# Design review: a nanobody against a DUF1934 domain-containing protein

Target, a DUF1934 domain-containing protein: MTEQAGIPIQLKIVSTFKHPGTKMTQEYHRATGTMHYRDEKRYLRFEEVTEEVTQTLVKFEGSGGFIRRRGVADMRLEFELGKQTKGHYKMHGHTMPLEVYTNRIIHSVGHDRIEYALFQDKQKMGDYTIDYYYTEGN

Starting nanobody, numbered sequentially along the chain: QVQLVESGGGLVRTGGSLRLSCAASGSLSGLYIVKWYRQAPGLQREWIATIVSGGRPEYASSVEGRFTGSRENEETVYLYLNNLEPEDTAVYYCEVYDVMSDRGYWGQGTQVTVSS

A model of the two together, with the target as the first chain:
Amino acid sequence: MTEQAGIPIQLKIVSTFKHPGTKMTQEYHRATGTMHYRDEKRYLRFEEVTEEVTQTLVKFEGSGGFIRRRGVADMRLEFELGKQTKGHYKMHGHTMPLEVYTNRIIHSVGHDRIEYALFQDKQKMGDYTIDYYYTEGN
Amino acid sequence: QVQLVESGGGLVRTGGSLRLSCAASGSLSGLYIVKWYRQAPGLQREWIATIVSGGRPEYASSVEGRFTGSRENEETVYLYLNNLEPEDTAVYYCEVYDVMSDRGYWGQGTQVTVSS
């Protein structure tokens, strides 16, 4: 075994969506996955089953990181606290660039939160919060 | 939960026009991908159009130049069908995919019948 396996985790994922002119909504998901440490970087890797298997990798590094999701649509969002960064989504040959503005990042034991806004062509698409709650073990 | 209702189908003569609607029970504000499909009797369902937020619409070659999709407000997406031919007779469906929630929603379809 030349590559270290990650730490098994159980995840509760809480997504909060606030689109312009609409009520805030929340979604809750449970998943199993792994957590990896590499130098000053930390990764969460997990799968969710909705209509299809969606694979997610989250990276935390310093005051930033990324979320990469591969499923019905592929999505990548880059984060840097207090800055505008890049993102995109892709579905069936259509790649749409996004702009990401990160308002807040919180890291504590068993909990990571990212609060951010997304823009497309300078138009605000919404405000989002993603919470990852995790415990070690299967 | 978003529910979708297609409407605007009907009987029309060759060369005629129709406007199909795909109405959501809630707002479609945000990152949504709208696709239109149709299914003629005895055939497989056919993709015909993709309308994305802020992106250029894409059409199947069989309908390009005749059909136009648009998103005119936060609740409804339209598909304008022009210069209809008998071969366009089908049930037309919309699908709305919400990118951020990773969820797809389907309507029940609306019948389009083109007579000679």

All structures and binding effects described here were computed rather than measured.

## CDR3 position 102 and CDR1 position 29

Introduced into the starting nanobody, Asp102Arg was a predicted improvement for binding. In CDR3, Asp102 had hydrogen-bonded to target Thr54 and rested against target Arg69. The arginine kept both contacts, added a salt bridge to target Glu48 and lay against target Glu52. Nearby, binder Tyr97 gained a hydrogen bond to Glu52, while binder Ser53 lost its backbone hydrogen bond to target Gln120. Reaching the acidic residues probably outweighed the cost of bringing a positive charge close to Arg69. This variant became the baseline.

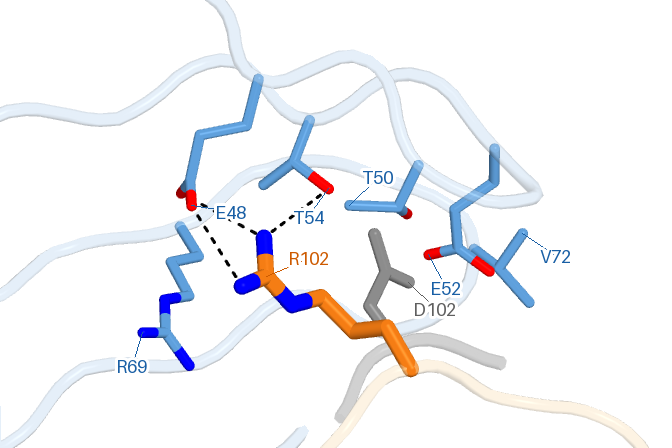
Asp102Arg, with the old side chain in gray, the new one in orange, and target residues including Glu48, Glu52, Thr54 and Arg69 in blue. These views use one predicted model apiece and draw its polar contacts as dashes; only those that persist from model to model count as bonds in the text.

Binding was next modelled for Ser29Tyr in CDR1, which neither helped nor hurt appreciably. The serine had hydrogen-bonded to the backbone of target Pro20, whereas the tyrosine only grazed target Gln123. That hydrogen bond therefore seemed to contribute little. The baseline kept Ser29.

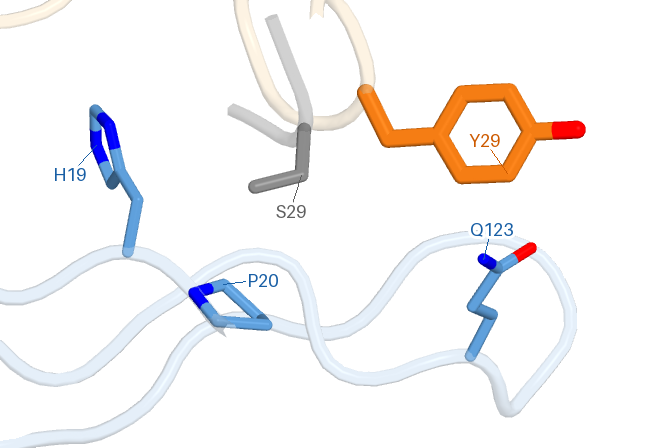
Ser29Tyr beside target His19, Pro20 and Gln123.

## The hydrophobic and charged contacts of CDR3

With Asp98Gln and Met100Trp in the binder, the complex was predicted to be far less stable. Asp98 had only brushed target His19, but Met100 had nestled among target Phe17, Met75, Tyr116, Leu118 and Tyr128. The variant could not be placed reliably on the target, so its contacts were unknown. A rigid indole may not fit where a flexible methionine did, although the mutations were not tested apart. Neither was kept.

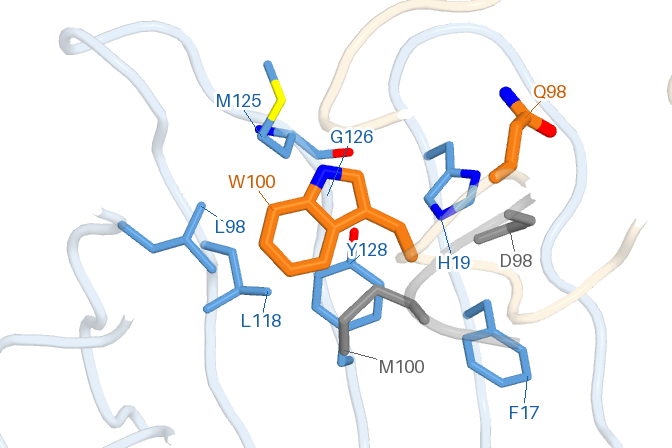
Asp98Gln and Met100Trp, laid onto the earlier design's pose, near target Phe17, His19, Leu118 and Tyr128.

Set against the baseline, the variant carrying Arg102Asp and Arg103Ser was expected to bind far more weakly. It gave up the salt bridge from binder Arg102 to target Glu48 and those from binder Arg103 to target Glu27 and Glu51, and no trustworthy model of the complex emerged. Stripping positive charge from a loop that faced glutamates was the likely cause. The starting design had formed an interface with Asp102, which hinted that losing Arg103 mattered too. Both arginines stayed.

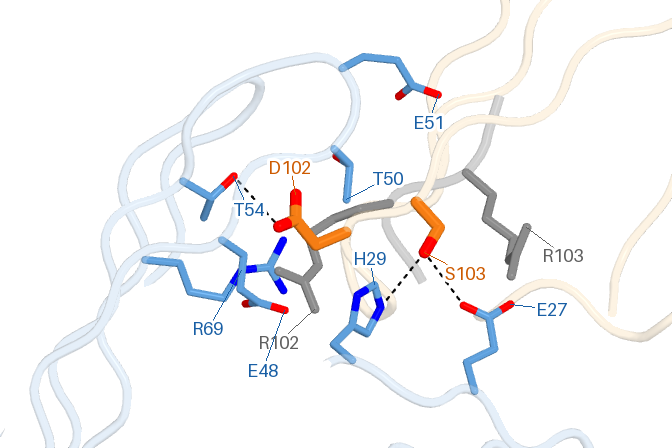
Arg102Asp and Arg103Ser with target Glu27, Glu48, Glu51, Thr54 and Arg69.

What Arg102Trp produced was much weaker predicted binding. The arginine had paired with target Glu48 and hydrogen-bonded to target Thr54, while the tryptophan variant had no dependable binding position. Tryptophan is large but uncharged, so the result suggested that bulk alone did not explain arginine's advantage over aspartate. The mutation was dropped.

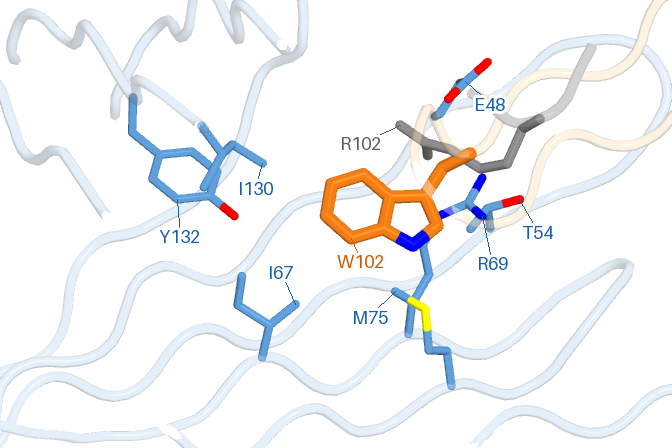
Arg102Trp among target Glu48, Thr54, Ile67, Arg69 and Met75.

## Around target Tyr89, Met91 and His19

Introduced together, Ile33Tyr in CDR1 and Val99Tyr in CDR3 were a large setback for predicted binding. Ile33 had leaned on target Met91 and Val99 on target Tyr89. With the tyrosines, the nanobody's placement became too uncertain to read contacts from. One or both rings may have been too large for spaces that suited compact aliphatic side chains. The baseline was unchanged.

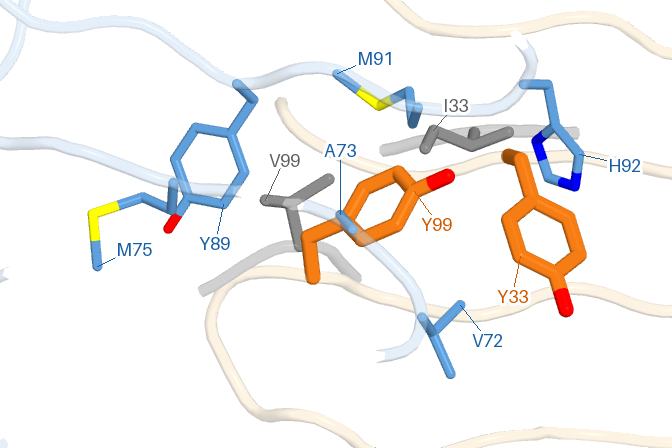
Ile33Tyr and Val99Tyr near target Val72, Met75, Tyr89 and Met91.

Binding was computed for Leu31Ile in CDR1, which made essentially no difference. Like the leucine, the isoleucine sat against target Tyr89, Leu98 and Met125, so this hydrophobic patch appeared to accept either shape. Shifts elsewhere, including a new backbone hydrogen bond from binder Arg56 to target His94 and a lost salt bridge from binder Arg103 to target Glu51, brought no net benefit. Leu31 was retained.

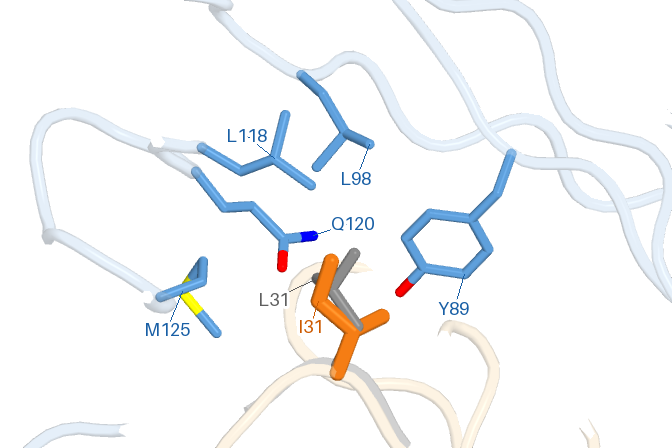
Leu31Ile with target Tyr89, Leu98 and Met125.

Once the binder acquired Ser29Gly and Val99Arg, the modelled complex was far less stable. The mutations removed the hydroxyl that had bonded to the backbone of target Pro20 and the valine that had touched target Tyr89, and the variant found no convincing orientation. Ser29 had already been replaced without harm, so a long, charged side chain in the largely nonpolar setting of position 99 was the likelier problem. Extra loop flexibility from glycine could not be excluded. Both mutations were discarded.

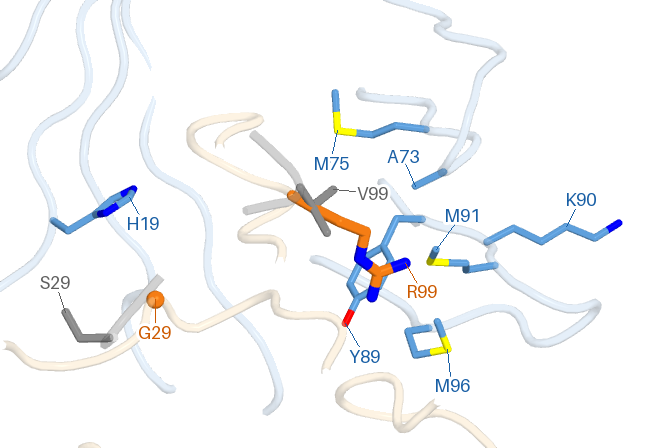
Ser29Gly and Val99Arg, superimposed on the earlier design's pose, with target His19, Met75, Tyr89 and Met91.

The Asp98Ser variant and the baseline were predicted to bind about equally. This CDR3 aspartate had made only glancing contact with target His19, and the serine made no lasting contact at all. Position 98 seemed to offer the target little directly, and Asp98 remained.

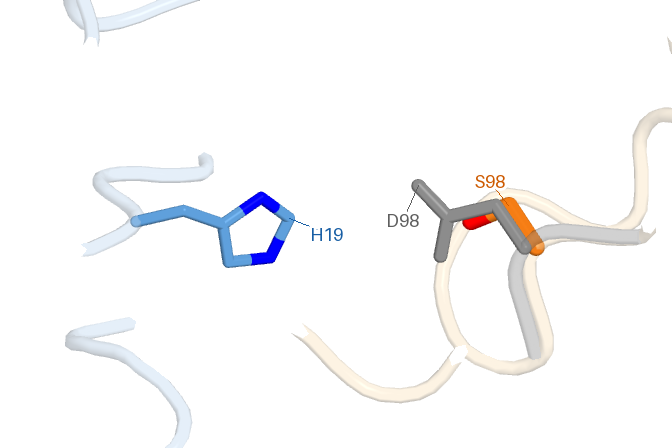
Asp98Ser next to target His19.

## CDR2 and the middle of CDR3

Gly54Trp and Met100Ile together produced weaker predicted binding. In CDR2, Gly54 had made no persistent contact, whereas the tryptophan lay against target Met91, His94 and Met96 and hydrogen-bonded to the His94 backbone. In CDR3, the isoleucine kept target Phe17 and Tyr128 and picked up Tyr89, but lost the methionine's contacts with Met75, Tyr116 and Leu118. Binder Leu31 also parted from target Leu98. The shorter, branched isoleucine plausibly left the hydrophobic pocket underfilled, though the tryptophan's own effect was not isolated. Neither mutation was carried forward.

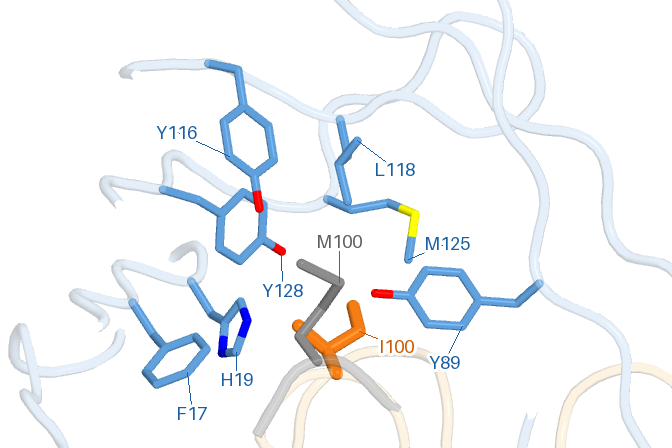
Met100Ile among target Phe17, Tyr89, Tyr116, Leu118 and Tyr128.

Placed in the baseline, Arg102Glu was a large predicted setback for binding. The glutamate still hydrogen-bonded to target Thr54 and even formed a salt bridge with target Arg69, but it set a negative charge beside target Glu48, the arginine's former partner. Binder Tyr97 also lost its hold on target Glu52. Taken with the aspartate and tryptophan variants, this suggested that the site behaved as an acidic patch despite Arg69. Arg102 stayed.

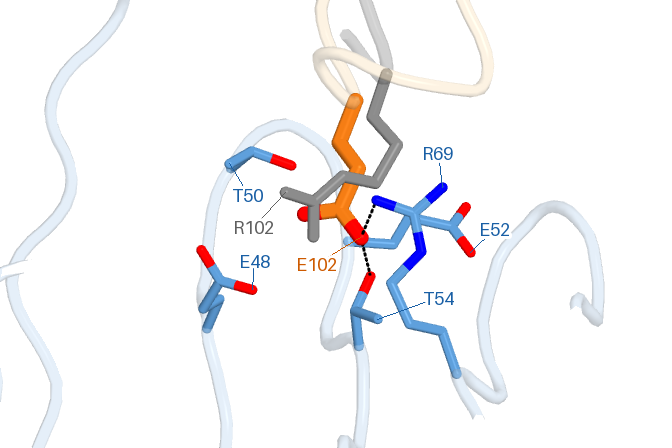
Arg102Glu with target Glu48, Thr50, Glu52, Thr54 and Arg69.

The next step evaluated Val52Phe with Ser101Arg, a pair that helped predicted binding. In CDR2, Val52 had not engaged the target consistently, but the phenylalanine reached target His94 and Met96. In CDR3, the arginine preserved the serine's contact with target Phe17 and added a hydrogen bond to target Thr25 and a salt bridge to target Glu27. Binder Ser53 gained a hydrogen bond to target Tyr89, while binder Glu58 and Gly104 lost theirs to target His94 and Glu51, respectively. Both larger side chains found chemically suitable partners, so either or both could have supplied the gain. The pair entered the baseline.

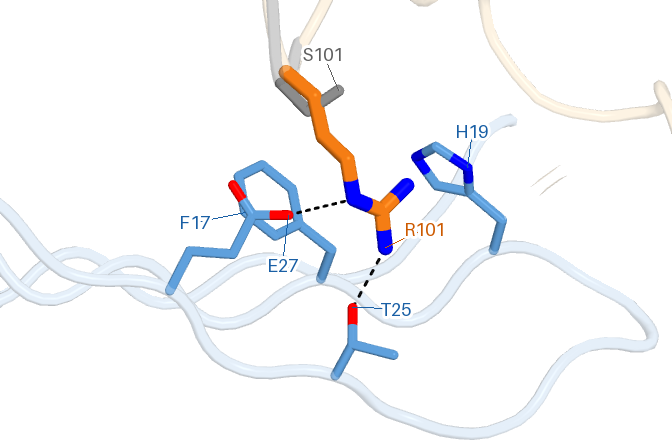
Ser101Arg beside target Phe17, His19, Thr25 and Glu27.

## Around target Glu51 and Gln120

With Arg103Lys in CDR3, the complex was expected to be about as stable as before. The lysine reproduced the arginine's salt bridge to target Glu27 and its contact with target Glu51. A long, positively charged side chain thus appeared sufficient here, with no special need for a guanidinium group. The baseline kept Arg103.

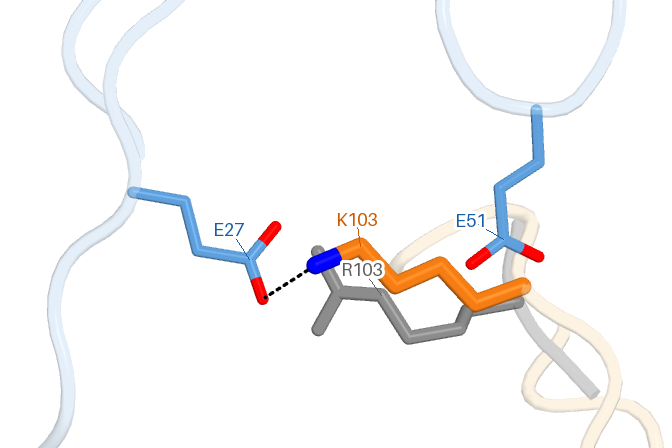
Arg103Lys with target Glu27 and Glu51.

Compared with the baseline, the variant with Leu31Tyr and Val99Ala was predicted to bind more weakly. Leu31 had rested on target Leu98 and Met125, but the tyrosine held no stable contact. The alanine still touched target Tyr89. CDR1 contacts rearranged: binder Tyr32 left target His19 for Tyr89, Met96 and Gln120, and binder Ile33 lost target Tyr89. Loss of the aliphatic contact at position 31 was a reasonable explanation, although the smaller alanine may also have packed less well. Both mutations were set aside.

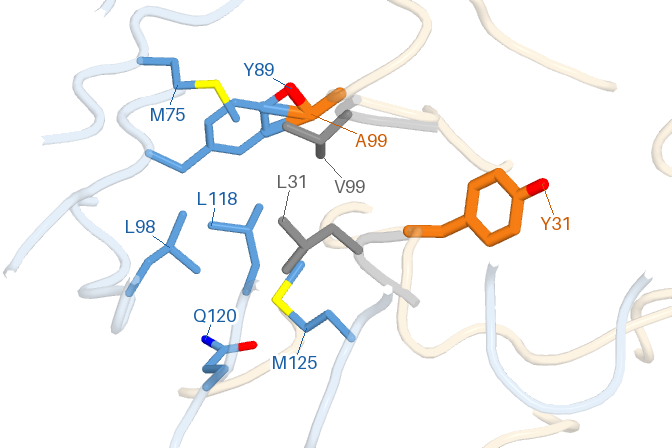
Leu31Tyr and Val99Ala near target Tyr89, Leu98, Gln120 and Met125.

What Gly54Asn and Gly104Ser produced together was tighter predicted binding. In CDR2, the asparagine only skimmed target Met96 and Gln120, as the glycine had, and now Asp121 as well. In CDR3, Gly104 had scarcely reached target Glu51, whereas the serine bonded to it through its backbone. Binder Ser53 regained its backbone hydrogen bond to target Gln120 and binder Lys35 met target Met91, while binder Ser29 lost its bond to target Pro20. The new side chains' own contacts did not explain the gain. Replacing one or both glycines may instead have steadied the loops. Both mutations were kept.

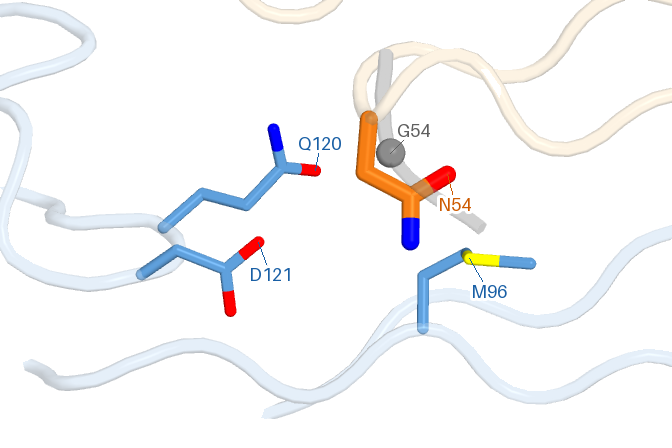
Gly54Asn beside target Met96, Gln120 and Asp121.

## The interface as a whole

The best design combined Val52Phe, Gly54Asn, Ser101Arg, Asp102Arg and Gly104Ser. It was predicted to bind far better than the starting nanobody, and its interface was modelled with confidence.

Final sequence: QVQLVESGGGLVRTGGSLRLSCAASGSLSGLYIVKWYRQAPGLQREWIATIFSNGRPEYASSVEGRFTGSRENEETVYLYLNNLEPEDTAVYYCEVYDVMRRRSYWGQGTQVTVSS

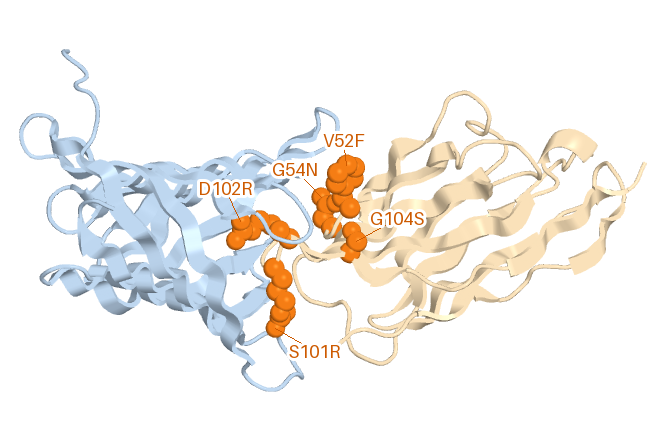
The whole final complex, with the target in pale blue, the binder in pale orange and the side chains that differ from the start as orange spheres.

The predictions favored a positively charged CDR3 facing target Glu27, Glu48, Glu51 and Glu52. Arginine was the best residue tried at binder position 102, either arginine or lysine served at 103, and arginine at 101 was favored in combination with Phe52. Beside these charges, they favored closely fitted hydrophobic side chains: a flexible methionine at 100 for the pocket around target Phe17 and Tyr128, leucine or isoleucine at 31, and compact Ile33 and Val99 against target Met91 and Tyr89. Binder Phe52 covered target Tyr89, Met91, His94 and Met96, while binder Ser53 and Tyr97 supplied hydrogen bonds. Small polar residues at 54 and 104 were favored as a pair, and positions 29 and 98 each tolerated the single mutation tried.

The predictions disfavored acidic residues or tryptophan at binder position 102, and the loss of positive charge at 102 and 103 together. Variants with tyrosine at 31 or 33, or with any tested replacement of Val99 or Met100, also fared worse, although that evidence came only from paired mutations. Overall, they favored keeping the aliphatic contacts at their existing size and reaching the target's glutamates with long, basic side chains.